# Substitutions in a nanobody modelled against PemK

Target, the growth inhibitor PemK from Rhizobiaceae (possibly one domain): MIRIERGSIYTVTAKGAYTGKPRPAIVLQTADLRLESIIVLPLTTDSVEESIVRVGIPPSASNGLRILSYAMCDKISTVPVANLKEKIGRIDDLELKKIEAALLTVLGFSD

Starting binder, a 122-residue nanobody (VHH): QVQLQESGGGLVQAGGSLRLSCAASGTIFRNNQVGWYRQAPGKEREFVATINSGGNAGYADSVKGRFTISRDNAKNTVYLQMNSLKPEDTAVYYCAVIRGSMYYSPDTNDYWGQGTQVTVSS

This is the structural model for those sequences.
């Protein structure tokens, strides 16, 4: 069984898209949980919403991204583990901490 | 056919500044991120900075606070202002337009310039 670590970026198969191209997403769920579903955070290149809910992630050797991307912290979702297809890379700890801070704000914990 | 052309490289003392330019054809420039990458001898090419069509920029950690990327849409040109240069910044600098997916894509039609040499002496 492959261990899926927090901060890993996987392509995720999405329903309904005509092209069917997978969207990359960051795994948020602790690897210590062994569920049939997994909590992820999708990535986008849309820069119009550069705010607390969009955390910028520049390309790096470790994360496997080729273009400035944004974690959509307001679009947290759960997908079947079977929908994770290709591991692209992993974000660094600084980026993960920024995402965690944004998520706390989005979820109302940092009041 | 050359669709991206870097300029502005040269020799500079540590602590100095240089401004690189990347002139692009309008069809490559519009609606695309334009980035700067560098390759030192014996090392792999690495990301430096990128700027999207809306003006949002991203930087490698090694250059944050020292380098600034900007774009001039009227001239189809992207600039990299490099301040507080260090000998470790010595490399050939390439501009590139990375088209297609946000991750590895074997069918991506990326565009790369020919590079401009930056040498930072101590």

The site combined target strand residues, including Thr11, Pro24, Leu43 and Ile88, with loop residues, including Pro58, Pro59 and Arg66 to Leu68. The nanobody met it with its framework and three complementarity-determining regions (CDRs). Numbering runs sequentially along each chain and follows no antibody scheme.

All structures and binding effects described here were computed, not measured. Each mutant was built on and compared with the reference, the best design up to that point.

## 1. Position 33

The first mutant carried methionine in place of Gln33, a CDR1 residue that lay against target Ile67 and Leu68 and hydrogen-bonded to the Leu68 backbone. When it was introduced, predicted binding declined sharply. No reliable binding mode emerged, possibly because methionine cannot replace the amide's hydrogen bond.

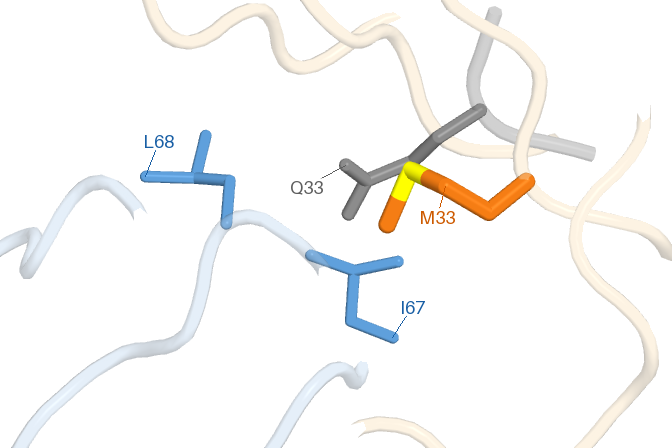
Methionine in place of Gln33 near target Ile67 and Leu68, with the old side chain gray, the new one orange and target residues blue. The close-ups each come from a single predicted structure, whose polar contacts are dashed; the description keeps to bonds found in a majority of the models.

## 2. Position 33

Lysine was next tried in place of Gln33, at the same contact with target Ile67 and Leu68. Due to this substitution, the modelled interaction was severely undermined. The binder again could not be placed with confidence. Both results suggested that a long side chain was insufficient without glutamine's neutral amide.

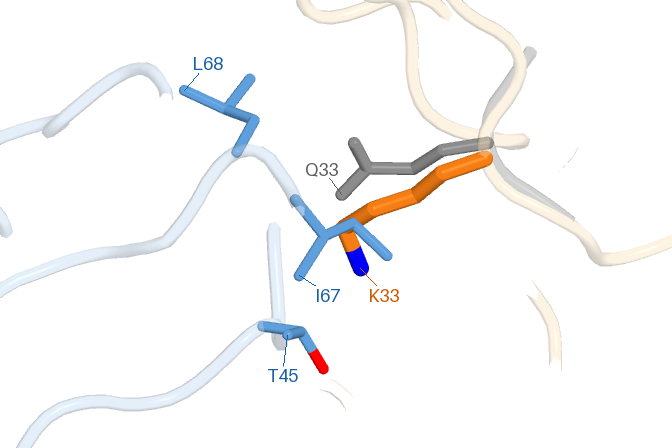
Lysine in place of Gln33, laid onto the earlier design's pose, with target Thr45, Ile67 and Leu68.

## 3. Position 58

Serine was put in place of CDR2 Gly58, which grazed target Pro58 and Leu68. With it, the binder was predicted to rank below the reference. The serine rested on target Pro58, binder Asn56 hydrogen-bonded to the target Val48 backbone, and binder Asp61 no longer lay near the like-charged target Asp92. These seemingly favorable changes did not explain the decline.

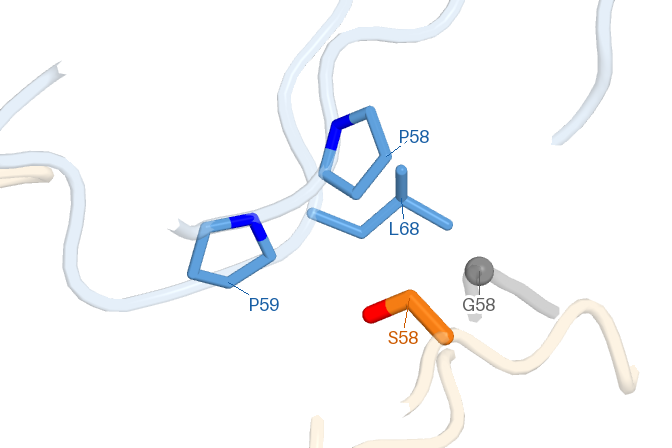
Serine in place of Gly58, with target Pro58, Pro59 and Leu68.

## 4. Position 98

This mutant had methionine in place of Ile98, a CDR3 residue lying against target Arg66. When it was introduced, the predicted complex was tighter, and the mutant became the reference. Met98 packed against target Ile67 instead, perhaps because a flexible, unbranched chain reached that hydrophobic residue more easily.

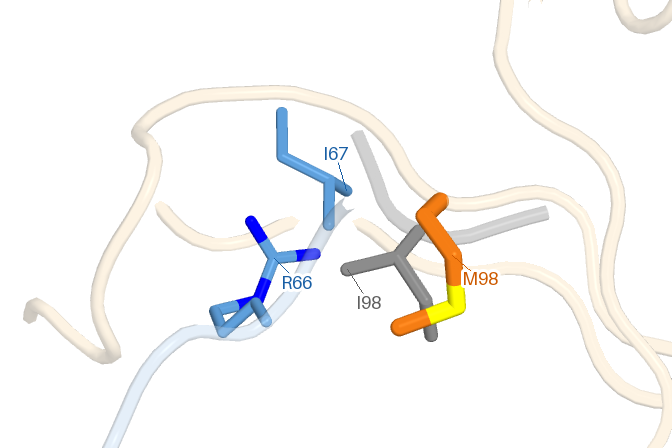
Methionine in place of Ile98, with target Arg66 and Ile67.

## 5. Position 50

Alanine was introduced in place of CDR2 Thr50, which contacted target Leu68. Predicted affinity improved, and the substitution was carried forward. Ala50 kept the contact, while binder Phe47 also reached Leu68. Binder Met98 and Tyr37 regained contact with target Arg66, although binder Arg99 lost a hydrogen bond to it, and binder Gln33 and Met102 left target Ile67. A smaller, nonpolar side chain may have let Leu68 settle closer to the framework.

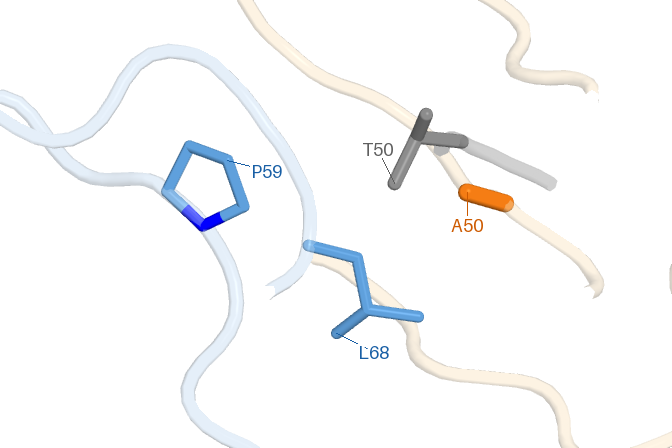
Alanine in place of Thr50, with target Pro59 and Leu68.

## 6. Position 100

Glutamate was put in place of CDR3 Gly100, which lightly touched target Arg66 and Ile67. Carrying it, the binder was predicted to bind far worse than the reference. Glu100 found no lasting partner, binder Tyr104 lost hydrogen bonds to target Arg66 and Glu86, and binder Phe47 left target Leu68. The loop may have needed glycine's small size or backbone freedom.

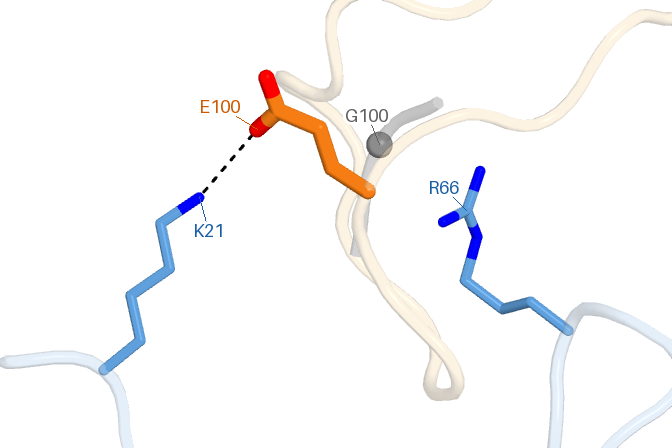
Glutamate in place of Gly100, with target Lys21 and Arg66.

## 7. Position 58

Leucine was tried in place of Gly58, which now only brushed target Leu68. When it entered the reference, computed binding fell steeply. Leu58 contacted target Glu50, Gly56, Pro58, Leu68 and Tyr70, and some other contacts formed, but binder Tyr104 lost its hold on target Arg66 and Glu86. Since serine had also fared worse, a side chain here probably disturbed the wider fit.

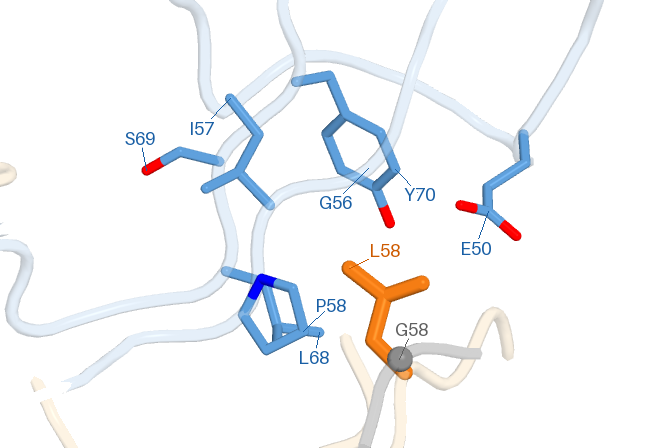
Leucine in place of Gly58, with target residues including Glu50, Pro58, Leu68 and Tyr70.

## 8. Positions 52, 58 and 103

This mutant combined aspartate in place of Asn52, proline in place of Gly58 and glutamate in place of Tyr103. In CDR2, Asn52 had skimmed target Ser47, Val48 and Tyr70, and Gly58 target Leu68. In CDR3, Tyr103 had rested on target Thr11, Pro24 and Ile88.

Due to the combination, the predicted interaction was greatly weakened, leaving no dependable pose. A charge on a largely nonpolar patch was one plausible cause, but the substitutions could not be separated.

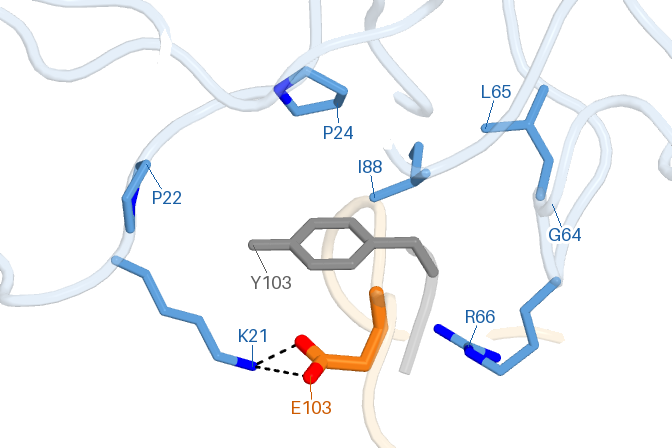
Glutamate in place of Tyr103, with target residues including Pro24, Arg66 and Ile88.

## 9. Position 103

Valine alone was put in place of Tyr103, the ring covering target Thr11, Pro24 and Ile88. With it, the binder ranked far below the reference in predicted binding. Val103 touched target Pro24 and Leu65 and bonded backbone to backbone with Arg66, while binder Tyr104 took over Thr11 and Ile88. Binder Ser101 lost its bond to Arg66, and binder Met102 left Pro24. Valine was apparently too small to preserve the loop's arrangement.

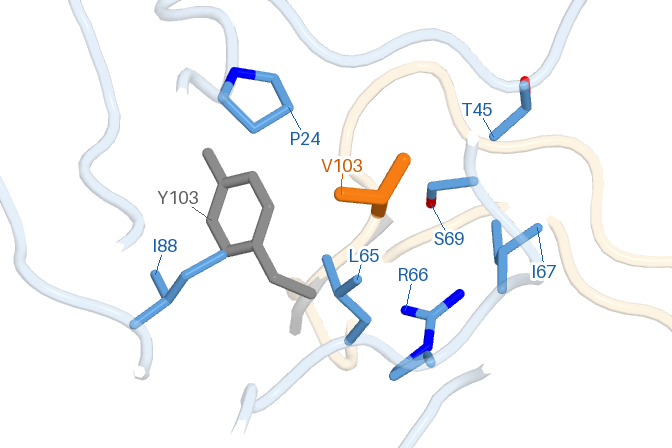
Valine in place of Tyr103, with target residues including Pro24, Leu65, Arg66 and Ile88.

## 10. Position 102

Phenylalanine was used in place of CDR3 Met102, which nestled against target Pro24, Leu43, Thr44 and Thr45 and shared a backbone hydrogen bond with Arg66. When it was introduced, the modelled complex was weaker. Phe102 kept those contacts and added target Arg23, but binder Tyr104 disengaged from target Arg66 and Glu86. The rigid ring may have displaced the neighboring loop.

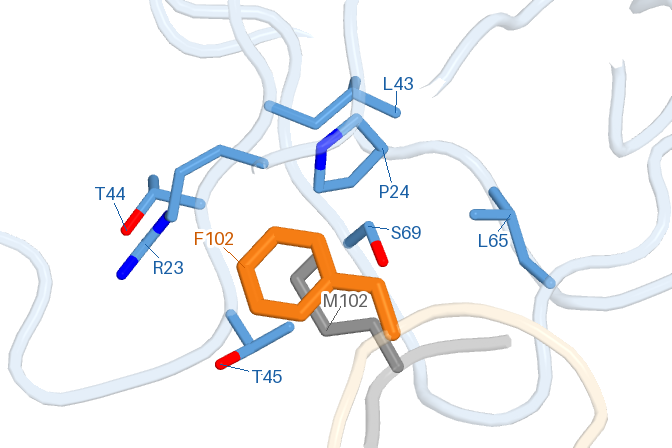
Phenylalanine in place of Met102, with target residues including Arg23, Pro24, Leu43, Thr44 and Thr45.

## 11. Positions 52, 56 and 104

This mutant had threonine in place of Asn52, leucine in place of Asn56 and lysine in place of Tyr104. In CDR2, Asn52 had grazed target Ser47, Val48 and Tyr70, and Asn56 had contacted target Glu50. In CDR3, Tyr104 had hydrogen-bonded to target Arg66 and Glu86.

Predicted affinity improved, and all three entered the reference. Thr52 hydrogen-bonded to the target Ser47 backbone and lay against Tyr70. Leu56 spanned target Ser47, Glu49, Glu50 and Tyr70, whereas Lys104 only brushed target Gly64 and Arg66. Closer CDR2 contact may have helped, but no single substitution could be credited. Tyr104's bonds were evidently dispensable in this combination.

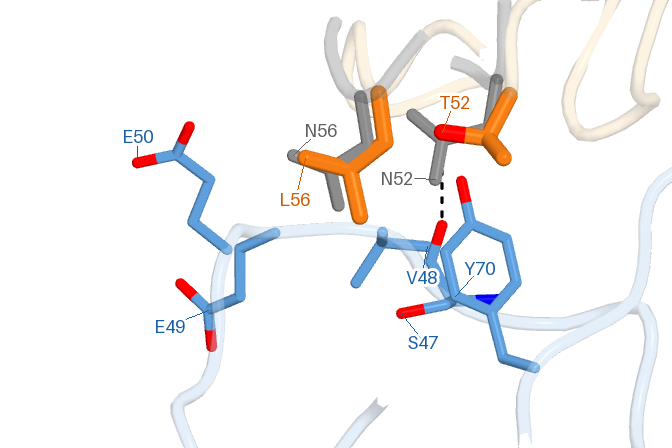
Leucine in place of Asn56 and threonine in place of Asn52, with target Ser47 to Glu50 and Tyr70.

## 12. Position 110

Lysine was put in place of CDR3 Asp110, the salt-bridge partner of target Arg66. Carrying it, the binder was expected to bind much more weakly than the reference. Lys110 made no stable contact. Binder Pro106 met Arg66, but binder Thr52 and Leu56 lost target Ser47, and binder Phe47 lost target Leu68. Reversing the charge beside the arginine probably unsettled the whole interface.

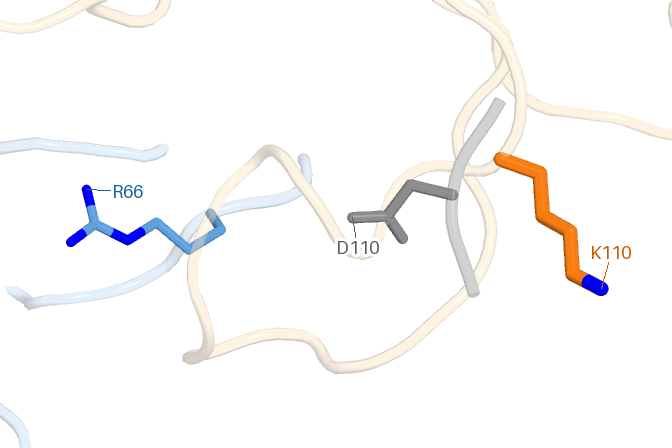
Lysine in place of Asp110, with target Arg66.

## 13. Position 55

Proline was tried in place of CDR2 Gly55, which had no consistent target contact. When it was introduced, predicted binding held steady, and the reference was retained. Pro55 merely grazed target Val48, suggesting a peripheral position that tolerated a stiffer backbone.

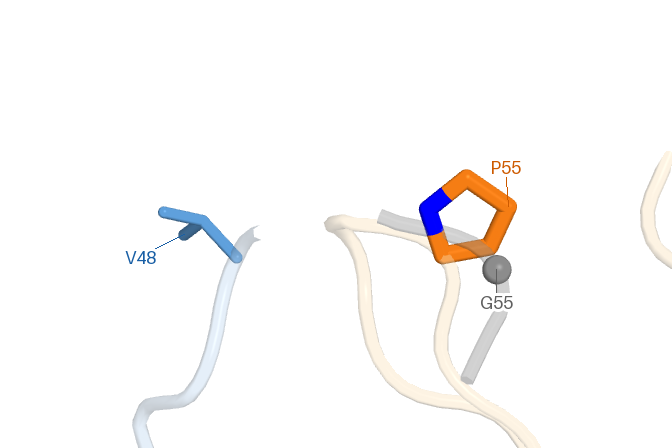
Proline in place of Gly55, with target Val48.

## 14. Position 56

Glycine was put in place of Leu56, which lay across target Ser47, Glu49, Glu50 and Tyr70. The computed interaction was essentially undisturbed, and leucine was kept. Gly56 made only glancing contacts and binder Phe47 left target Leu68, but binder Gly54 gained a backbone hydrogen bond with target Val48. Either that bond compensated or the leucine had contributed little.

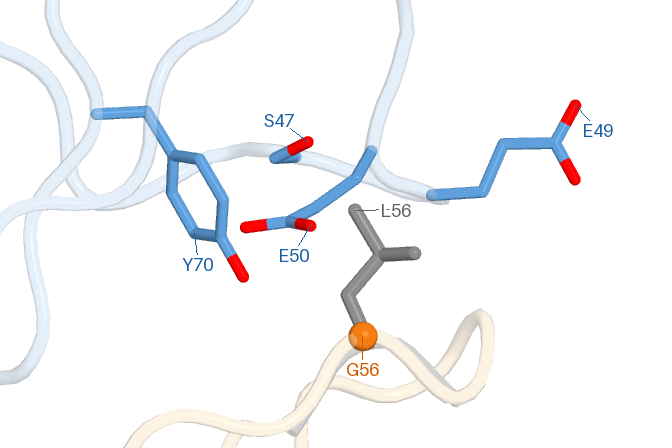
Glycine in place of Leu56, with target Ser47, Glu49, Glu50 and Tyr70.

## 15. Position 101

Aspartate was introduced in place of CDR3 Ser101, whose backbone hydrogen-bonded to target Arg66. With it, the binder was predicted to rank alongside the reference, which stayed unchanged. Asp101 kept that bond and added a salt bridge to target Lys21. Such a pair, if exposed to water, may barely repay the cost of desolvation.

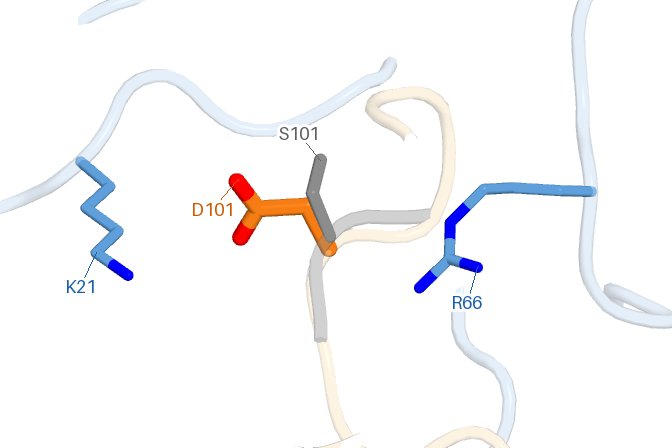
Aspartate in place of Ser101, with target Lys21 and Arg66.

## 16. Position 53

This mutant had threonine in place of CDR2 Ser53, which lightly touched target Val48. When it was introduced, the modelled complex was about as tight, and serine was retained. Thr53 had no persistent contact, consistent with a position at the rim.

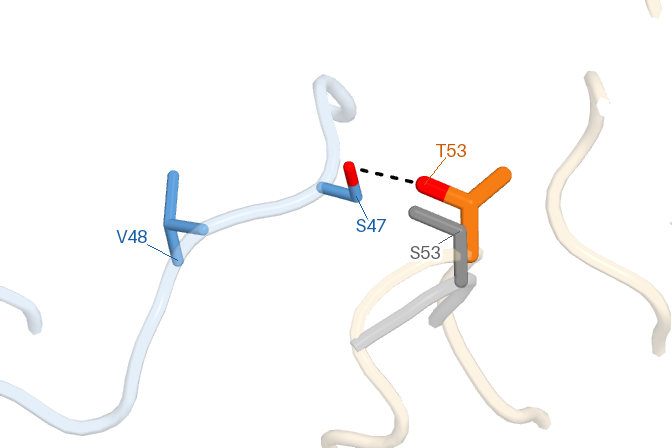
Threonine in place of Ser53, with target Ser47 and Val48.

## 17. Positions 50, 59 and 103

This mutant combined lysine in place of Ala50, serine in place of Tyr59 and phenylalanine in place of Tyr103. The old residues had, respectively, contacted target Leu68, skimmed target Pro58, and covered target Thr11, Pro24 and Ile88.

Predicted affinity was severely compromised, and no trustworthy pose was found. A long, charged residue beside Leu68 was a plausible cause, but none of the three was tested alone.

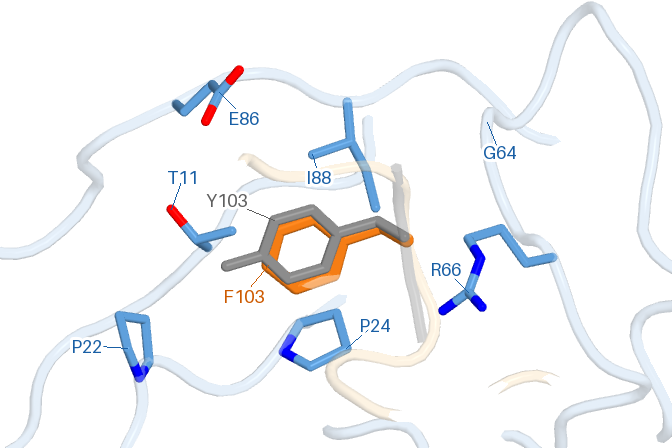
Phenylalanine in place of Tyr103, with target residues including Thr11, Pro24 and Ile88.

## 18. Positions 53, 55 and 101

This mutant had arginine in place of Ser53, proline in place of Gly55 and aspartate in place of Ser101. Ser53 had brushed target Val48, Gly55 had lacked a regular partner, and the Ser101 backbone had bonded to target Arg66.

Carrying all three, the binder was predicted to bind like the reference, and none was adopted. Arg53 formed a salt bridge with target Asp46 and contacted Val48, which Pro55 grazed. Asp101 kept only its backbone bond, and binder Met98 left Arg66. Charge pairing at the rim again appeared to offer no net gain.

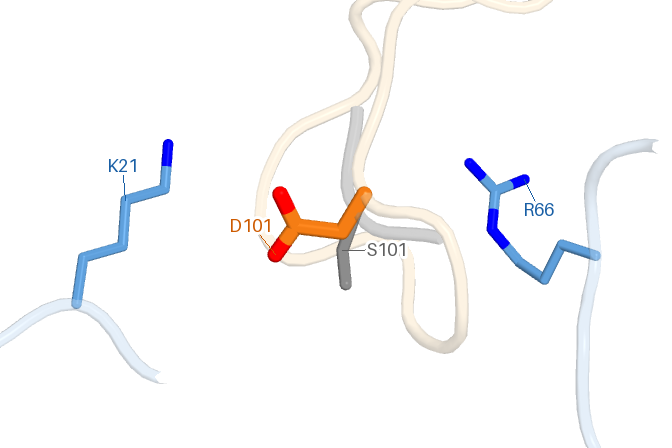
Aspartate in place of Ser101, with target Lys21 and Arg66.

## The final design and what the predictions favored

The best design was mutant 11, which differed from the start by Ala50, Thr52, Leu56, Met98 and Lys104. It was predicted to bind far better than the starting nanobody, with a confidently modelled interface.

Final sequence: QVQLQESGGGLVQAGGSLRLSCAASGTIFRNNQVGWYRQAPGKEREFVAAITSGGLAGYADSVKGRFTISRDNAKNTVYLQMNSLKPEDTAVYYCAVMRGSMYKSPDTNDYWGQGTQVTVSS

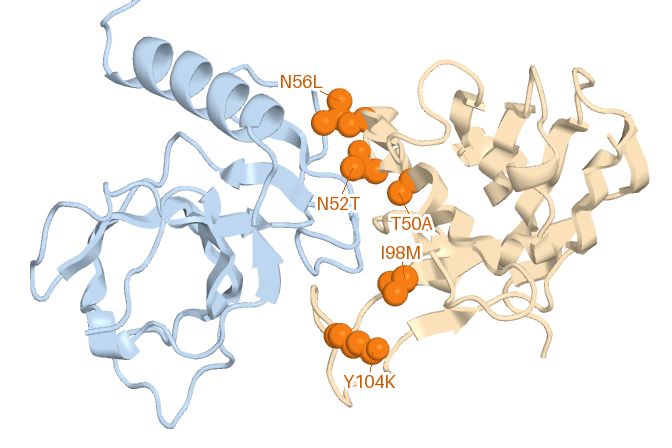
The final complex, with the target pale blue, the binder pale orange and side chains that differ from the start as orange spheres.

The predictions favored a binder organized around target Arg66 to Leu68. Arg66 was held by a salt bridge from binder Asp110 and by hydrogen bonds involving binder Tyr37 and the backbones of Ser101 and Met102. Ile67 suited flexible, nonpolar Met98. Leu68 was best served by a neutral amide at binder position 33 and a small side chain at 50, alongside Phe47.

On the target's strands, the models preferred pliable methionine at binder position 102, against Pro24 and Leu43, and the large tyrosine at 103, across Thr11, Pro24 and Ile88. Binder Thr52 bonded to the target Ser47 backbone, though its separate value was untested. Binder positions 53, 55, 56 and 101 tolerated change.

The predictions argued against replacing binder Gly58 or Gly100, losing the Gln33 amide, enlarging residue 102 to a ring, shrinking residue 103, or putting a positive charge at 110. Extra contacts at the rim gave no predicted benefit by themselves, and preserving the central fit appeared to matter more.